Our target was a group II intron maturase-specific domain-containing protein from Streptomyces, possibly just one domain of it: VRSWRLHHRTSLTEVDLARFINPIIRGWMAYYGAFYQSALHPLLERVNAYVMRWMRKKFERLRGRKKAQTAWNQAVARRPRFFAQWAWTTHAPRVW

We began with this 73-residue minibinder: DSEKFRRFSRSFRRFARSSRRHRRKGKIISEESLRELEKAIEEAEEIGDDDFEVLLLVLRDYRPLMEAAIAAQ

Folding the sequences together gives this model.
């Protein structure tokens, strides 16, 4: 079976990651989005930066900034709501 | 370590559920919710795994937002 989930219990896939953070991010957007959107937007961009950093660490061929950005843009285009924050921003500022 | 992961997962889900309730009810954010967040942060720090770093950072960023909301109440 091509499913390695049982054999790779110590690592997260992008689906696992989204499943963990999306409920939190949706809560942020719902609670603060009507009143504090300008304060929330930078935090959502930082979440994108965290996901970008994770992606670059996880996949060796994406360690280069250009390849990572290309893969990111393709992922957003393919599934624009895969991560909850992508509804408002797909910008991923430089990971510090 | 599967025990640290299960403990973190439980605390994370409790906090996530609390966040959803605030969304639905428009309720005042409580000091208890902030303690739930702080517990999840501590447990994520104990794992120390690169895969879980995103979760830790999201929780850390949420903390000052919750603190500001509590102060404004």
């Amino acid at each position: 079976v091509r499913s390695w989930r049982l054999h790779h219990r110590t690592s997260l896939t992008e689906v696992d990651l989204a499943r963990f953070i999306n409920p939190i991010i949706r809560g942020w957007m719902a609670y603060y989005g009507a009143f504090y959107q300008s304060a929330l937007h930078p935090l959502l961009e930082r979440v994108n930066a965290y996901v970008m950093r994770w992606m670059r660490k996880k996949f060796e061929r994406l360690r280069g900034r250009k390849k990572a950005q290309t893969a990111w843009n393709q992922a957003v285009a393919r599934r624009p709501r895969f991560f909850a924050q992508w509804a408002w921003t797909t910008h991923a500022p430089r990971v510090w | 370590d599967s025990e640290k992961f299960r403990r973190f997962s439980r605390s994370f889900r409790r906090f996530a559920r609390s966040s959803r309730r605030h969304r639905r009810k428009g309720k005042i954010i409580s000091e208890e919710s902030l303690r739930e967040l702080e517990k999840a942060i501590e447990e994520a720090e104990e794992i120390g795994d690169d895969d879980f770093e995103v979760l830790l950072l999201v929780l850390r960023d949420y903390r000052p937002l919750m603190e500001a909301a509590i102060a404004a109440q």

The binder's first helix laid Phe5, Phe12 and Phe15 across the target's Phe20 and Ile24. Its third helix set Val54, Val58, Tyr62 and Leu65 along a hydrophobic stretch of the target, while Asp51, Glu53 and Asp61 paired with target lysines and arginines.

However plausible they look, all the structures and binding effects here were computed, not measured. Each candidate made one substitution in the parent sequence, the best design so far, and only improvements were carried forward.

## Candidate 1: Q73N

In this model, Q73N appeared to leave the binder no better or worse at binding the target. Gln73, at the binder's tail, had only grazed the target's Tyr31, and the shorter asparagine found no lasting partner, so there was probably little to lose.

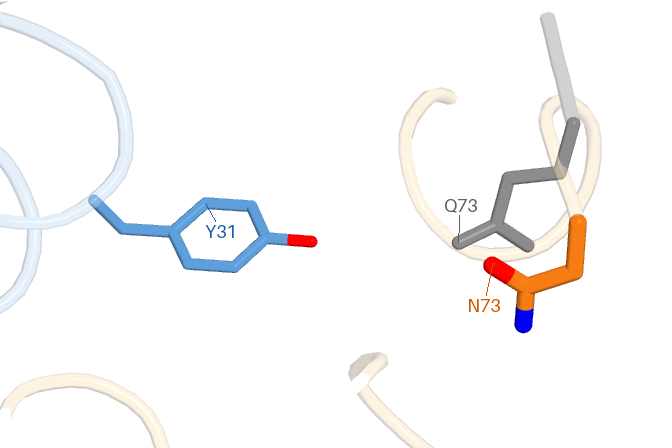
Q73N beside target Tyr31, with the old side chain gray, the new one orange and the target blue. Dashes in these pictures mark polar contacts in a single prediction; only those that persist from model to model count as bonds in the text.

## Candidate 2: L65I

L65I was predicted to leave the stability of the complex about unchanged. On the third helix, leucine had rested against target Tyr32. Isoleucine kept that contact, added a backbone hydrogen bond to it and reached target Leu43, without any evident net benefit.

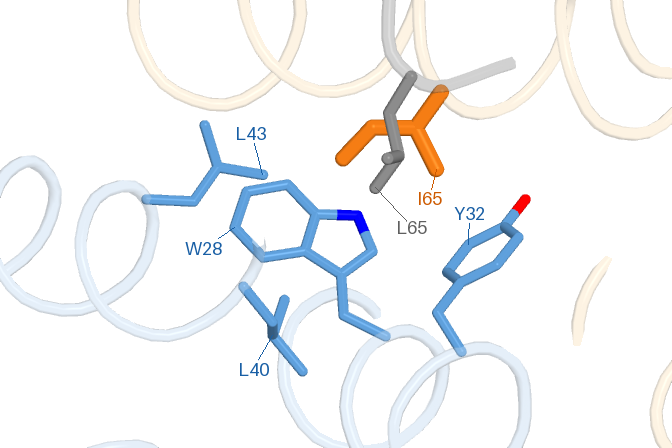
L65I among target Trp28, Tyr32, Leu40 and Leu43.

## Candidate 3: F15S

The F15S variant's predicted binding fell short of the parent sequence's. Phe15, on the first helix, had covered target Ile24, which serine hardly reached. A small polar side chain presumably left that hydrophobic surface less well buried.

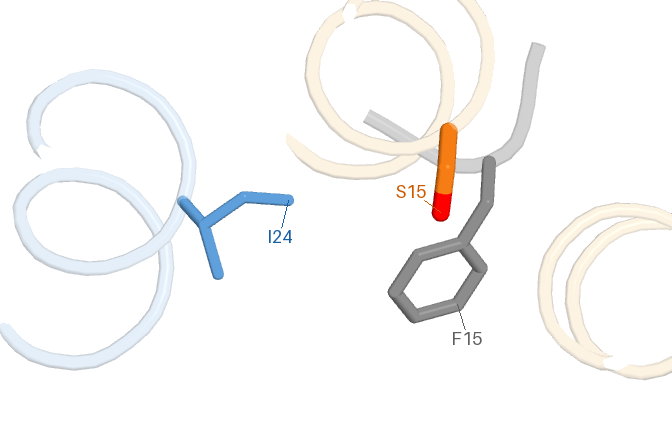
F15S beside target Ile24.

## Candidate 4: E53D

The prediction classed E53D as strongly affinity-reducing. From the third helix, glutamate had formed salt bridges with target Arg53 and Lys57, whereas aspartate held only Lys57. The charge was the same, so the likely problem was reach, aspartate being one carbon shorter.

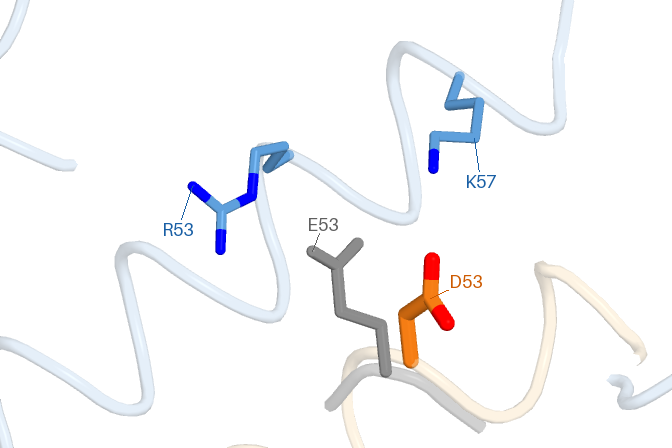
E53D with target Arg53 and Lys57.

## Candidate 5: H22R

As modelled, H22R seemed to make the binder neither stronger nor weaker. The first helix lost its histidine contact with target Tyr31, and arginine settled nowhere on the target. The binder's Ile29 picked up target Tyr32, which may have compensated.

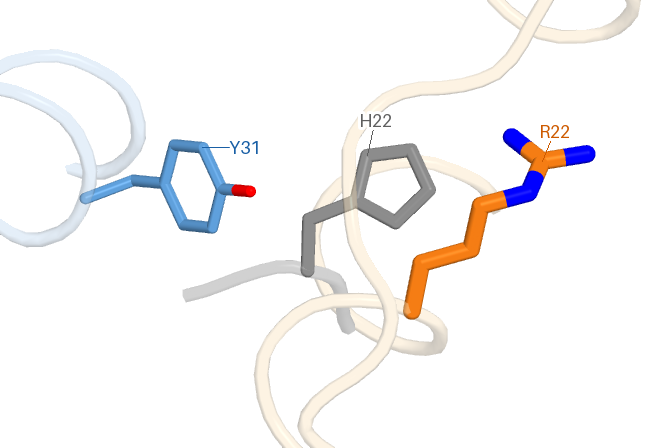
H22R near target Tyr31.

## Candidate 6: A16V

The computed outcome of A16V was a complex about as stable as before. Alanine, on the first helix, had touched target Ile24, and the bulkier valine met target Pro23 instead, apparently trading one small hydrophobic contact for another.

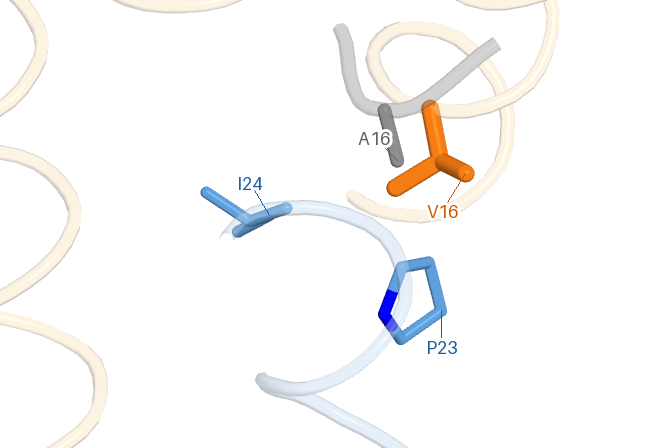
A16V with target Pro23 and Ile24.

## Candidate 7: D61Q

In predicted binding, the D61Q variant outperformed the parent sequence, and it took its place. On the third helix, aspartate had touched target Leu43, with a salt bridge to target Arg46 and a hydrogen bond to target Tyr50. Glutamine gave up those polar bonds and lay against target Trp28 and Leu43, while the binder's Leu57 gained target Arg46 and Val47. A neutral amide may have suited this largely hydrophobic patch better than a charge, which is costly to strip of water.

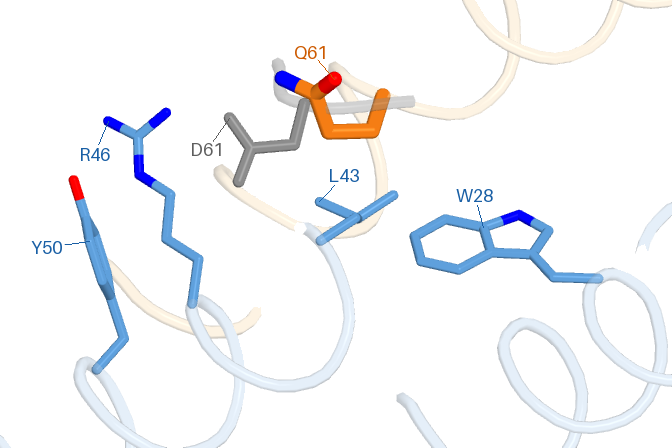
D61Q among target Trp28, Leu43, Arg46 and Tyr50.

## Candidate 8: A68K

A68K was computed to be affinity-neutral. Late in the third helix, lysine kept alanine's contact with target Tyr36 and added a backbone hydrogen bond to it. Packing lost elsewhere, on target Ile24 and Phe35, may have offset any gain.

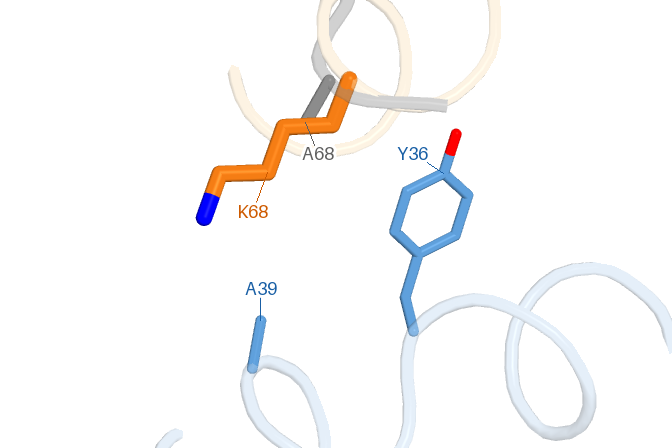
A68K with target Tyr36 and Ala39.

## Candidate 9: F52Y

In the model, F52Y appeared to leave the binder better at binding the target, and it joined D61Q in the parent sequence. Near the start of the third helix, phenylalanine had leaned on target Leu12. Tyrosine did too, but also packed against target Thr10 and hydrogen-bonded to its backbone. Adding a polar anchor while keeping the ring plausibly helped, though that need not be the only way to fill this site.

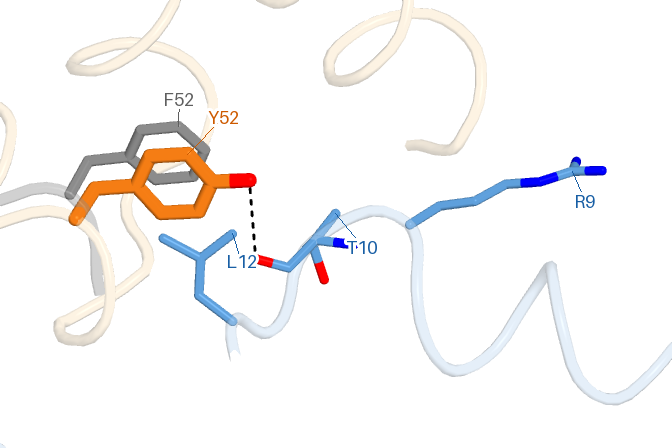
F52Y with target Arg9, Thr10 and Leu12.

## Candidate 10: Y52M

Y52M was predicted neither to stabilize nor to destabilize the complex. Methionine lost tyrosine's hydrogen bond to target Thr10 and only brushed target Leu12. New packing elsewhere, including binder Phe5 against that leucine, perhaps made up the difference. Tyrosine stayed.

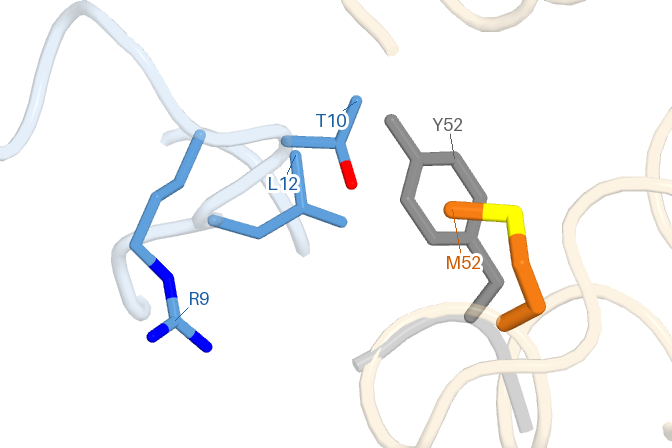
Y52M with target Arg9, Thr10 and Leu12.

## Candidate 11: V54A

The V54A variant's computed binding fell far below the parent sequence's. Valine, on the third helix, had nestled among target Leu17, Tyr50 and Val51, and alanine reached only Tyr50. Removing two methyl groups probably left a hydrophobic pocket underfilled.

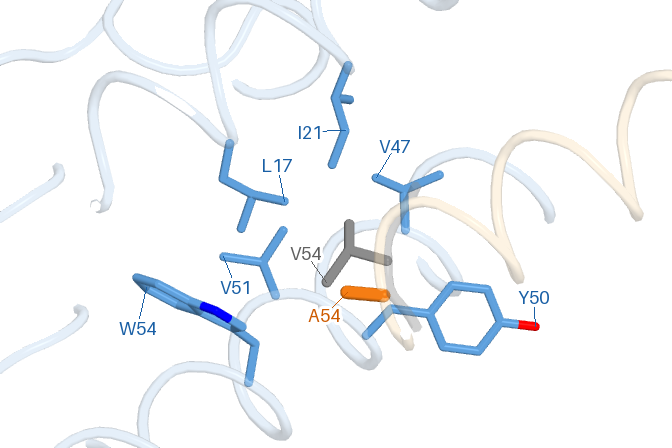
V54A among target Leu17, Tyr50, Val51 and their neighbors.

## Candidate 12: F5Y

The prediction put F5Y in the affinity-neutral class. This first-helix ring stayed against target Phe20 but lost its contact with target Arg9. The added hydroxyl gained no bond to the target, so it seemed to offer little.

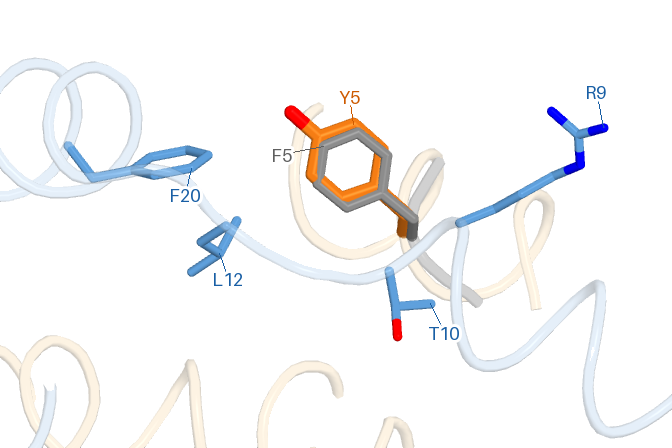
F5Y with target Arg9, Thr10, Leu12 and Phe20.

## Candidate 13: Y52L

As modelled, Y52L left the binder worse at binding the target. Leucine lost the hydrogen bond to target Thr10 and scarcely met target Leu12, but so had methionine, so those losses alone could not explain it. Here binder Phe5 also came off target Phe20, and perhaps branched leucine adapted less easily than flexible methionine.

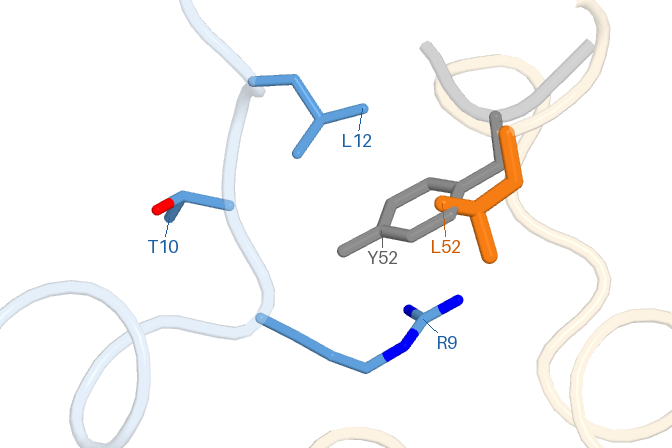
Y52L with target Arg9, Thr10 and Leu12.

## Candidate 14: L65M

L65M left the complex's predicted stability essentially unchanged. In this parent sequence, leucine touched target Trp28, Tyr32 and Leu43. Methionine kept the aromatic contacts, which apparently sufficed without Leu43 or the backbone hydrogen bond to Tyr32.

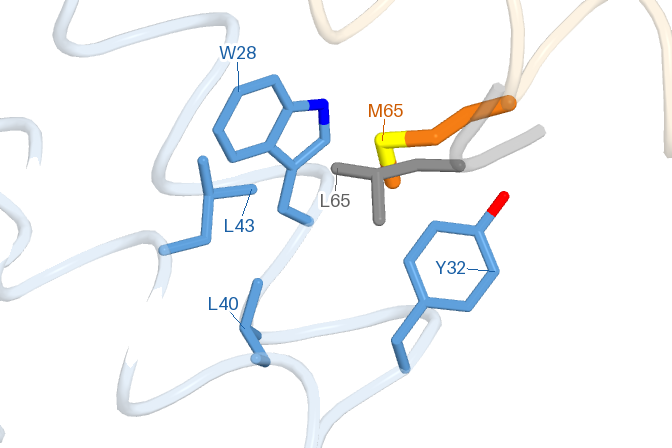
L65M among target Trp28, Tyr32, Leu40 and Leu43.

## Candidate 15: I70L

The I70L variant's predicted binding surpassed the parent sequence's, and the substitution was kept. Neither residue, near the end of the third helix, made lasting contact with the target, so the effect was presumably indirect. Leucine favors helices more than isoleucine does, which might explain why binder Tyr62 gained target Trp28 and binder Ala69 gained target Tyr36.

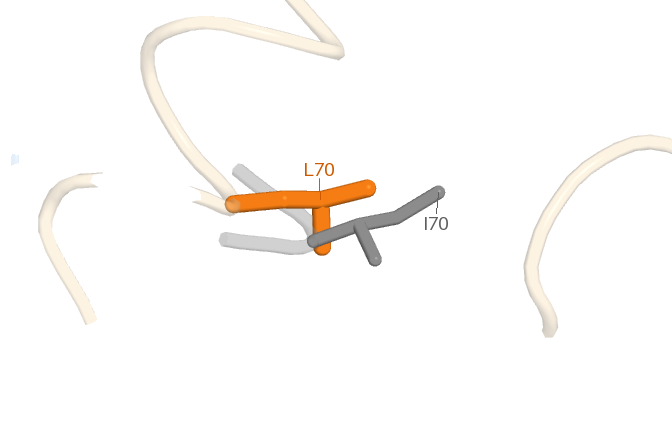
I70L, with no target residue close enough to draw.

## Candidate 16: L59E

L59E was computed to be severely affinity-reducing. Leucine had only skimmed target Ile24, and with glutamate the binder could not be placed reliably, leaving no new contacts to interpret. A charge at this third-helix position may have disrupted the binder's own hydrophobic packing.

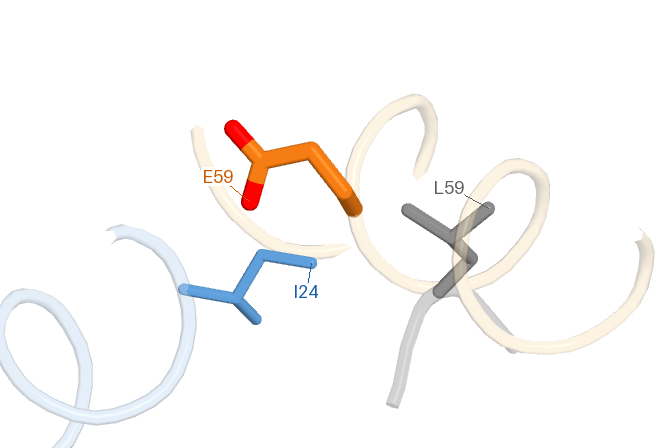
L59E near target Ile24.

## Candidate 17: V54A

Tried again with Leu70 in place, V54A appeared in the model to leave the binder worse at binding. Alanine retained target Leu17 and Tyr50 but lost valine's contacts with target Val51 and Trp54, again suggesting too small a side chain for the pocket.

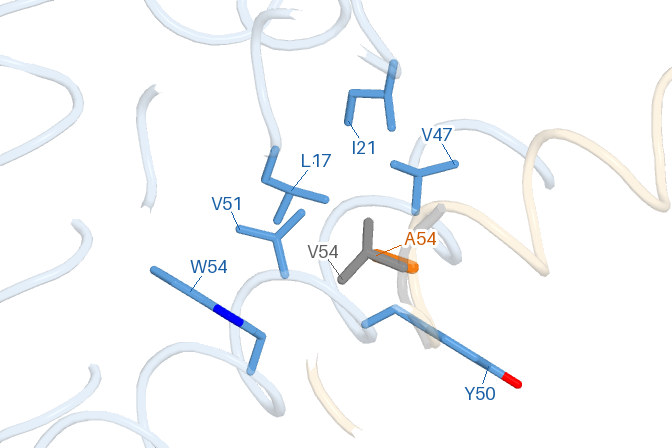
V54A among target Leu17, Tyr50, Val51, Trp54 and their neighbors.

## Candidate 18: R6M

The expected outcome of R6M was an equally stable complex. Neither arginine nor methionine engaged the target steadily from this first-helix position, so the lost charge probably mattered little.

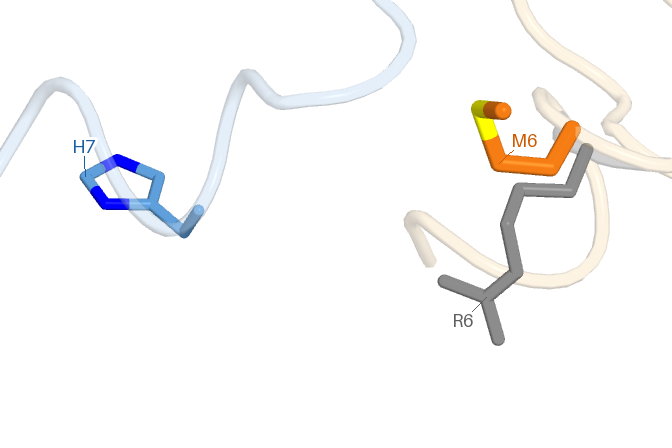
R6M near target His7.

## Candidate 19: L65I

On the updated background, the L65I variant's predicted binding lagged far behind the parent sequence's. Leucine now spanned target Trp28, Tyr32 and Tyr36, while isoleucine kept only Tyr32. At the helix's other end, binder Asp51 also lost packing contacts. This substitution had been harmless in the starting design, so isoleucine's branch next to the backbone may have become awkward once the helix sat differently.

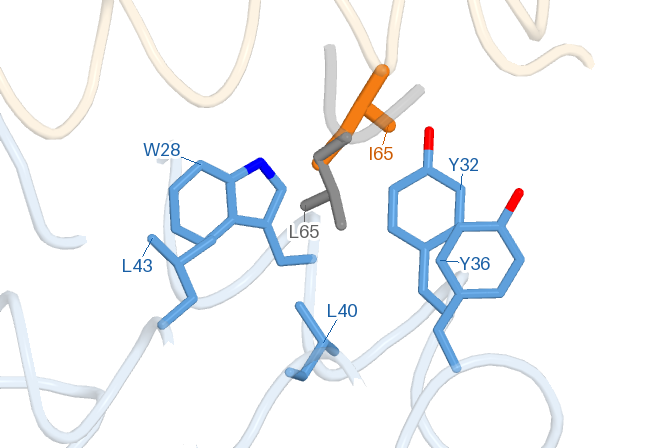
L65I among target Trp28, Tyr32, Tyr36, Leu40 and Leu43.

## The final design

The best design combined D61Q, F52Y and I70L, and was predicted to bind far better than the start, with a confidently modelled interface. Its sequence was: DSEKFRRFSRSFRRFARSSRRHRRKGKIISEESLRELEKAIEEAEEIGDDDYEVLLLVLRQYRPLMEAALAAQ

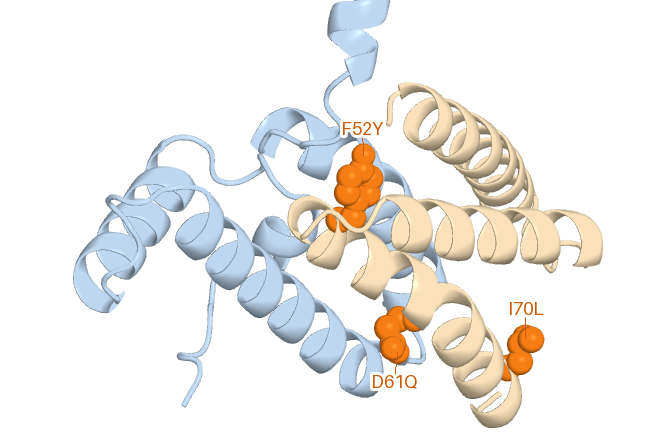
The final complex, with the target pale blue, the binder pale orange and the substituted side chains as orange spheres.

So what did this target want? The predictions favored a hydrophobic third helix, with binder Val54 filling the pocket around target Leu17 and Tyr50, and binder Leu57, Val58, Tyr62 and Leu65 continuing toward target Trp28 and Tyr32. First-helix aromatic rings covered target Phe20 and Ile24. The target's basic residues were met by binder Asp51 and by Glu53, with its longer reach.

Elsewhere on the binder, the predictions preferred glutamine to aspartate at 61, tyrosine or methionine at 52, leucine or methionine at 65, and leucine at 70. They argued against shrinking Phe15, Glu53 or Val54, against leucine at 52 or glutamate at 59, and against isoleucine at 65 once the other substitutions were in place.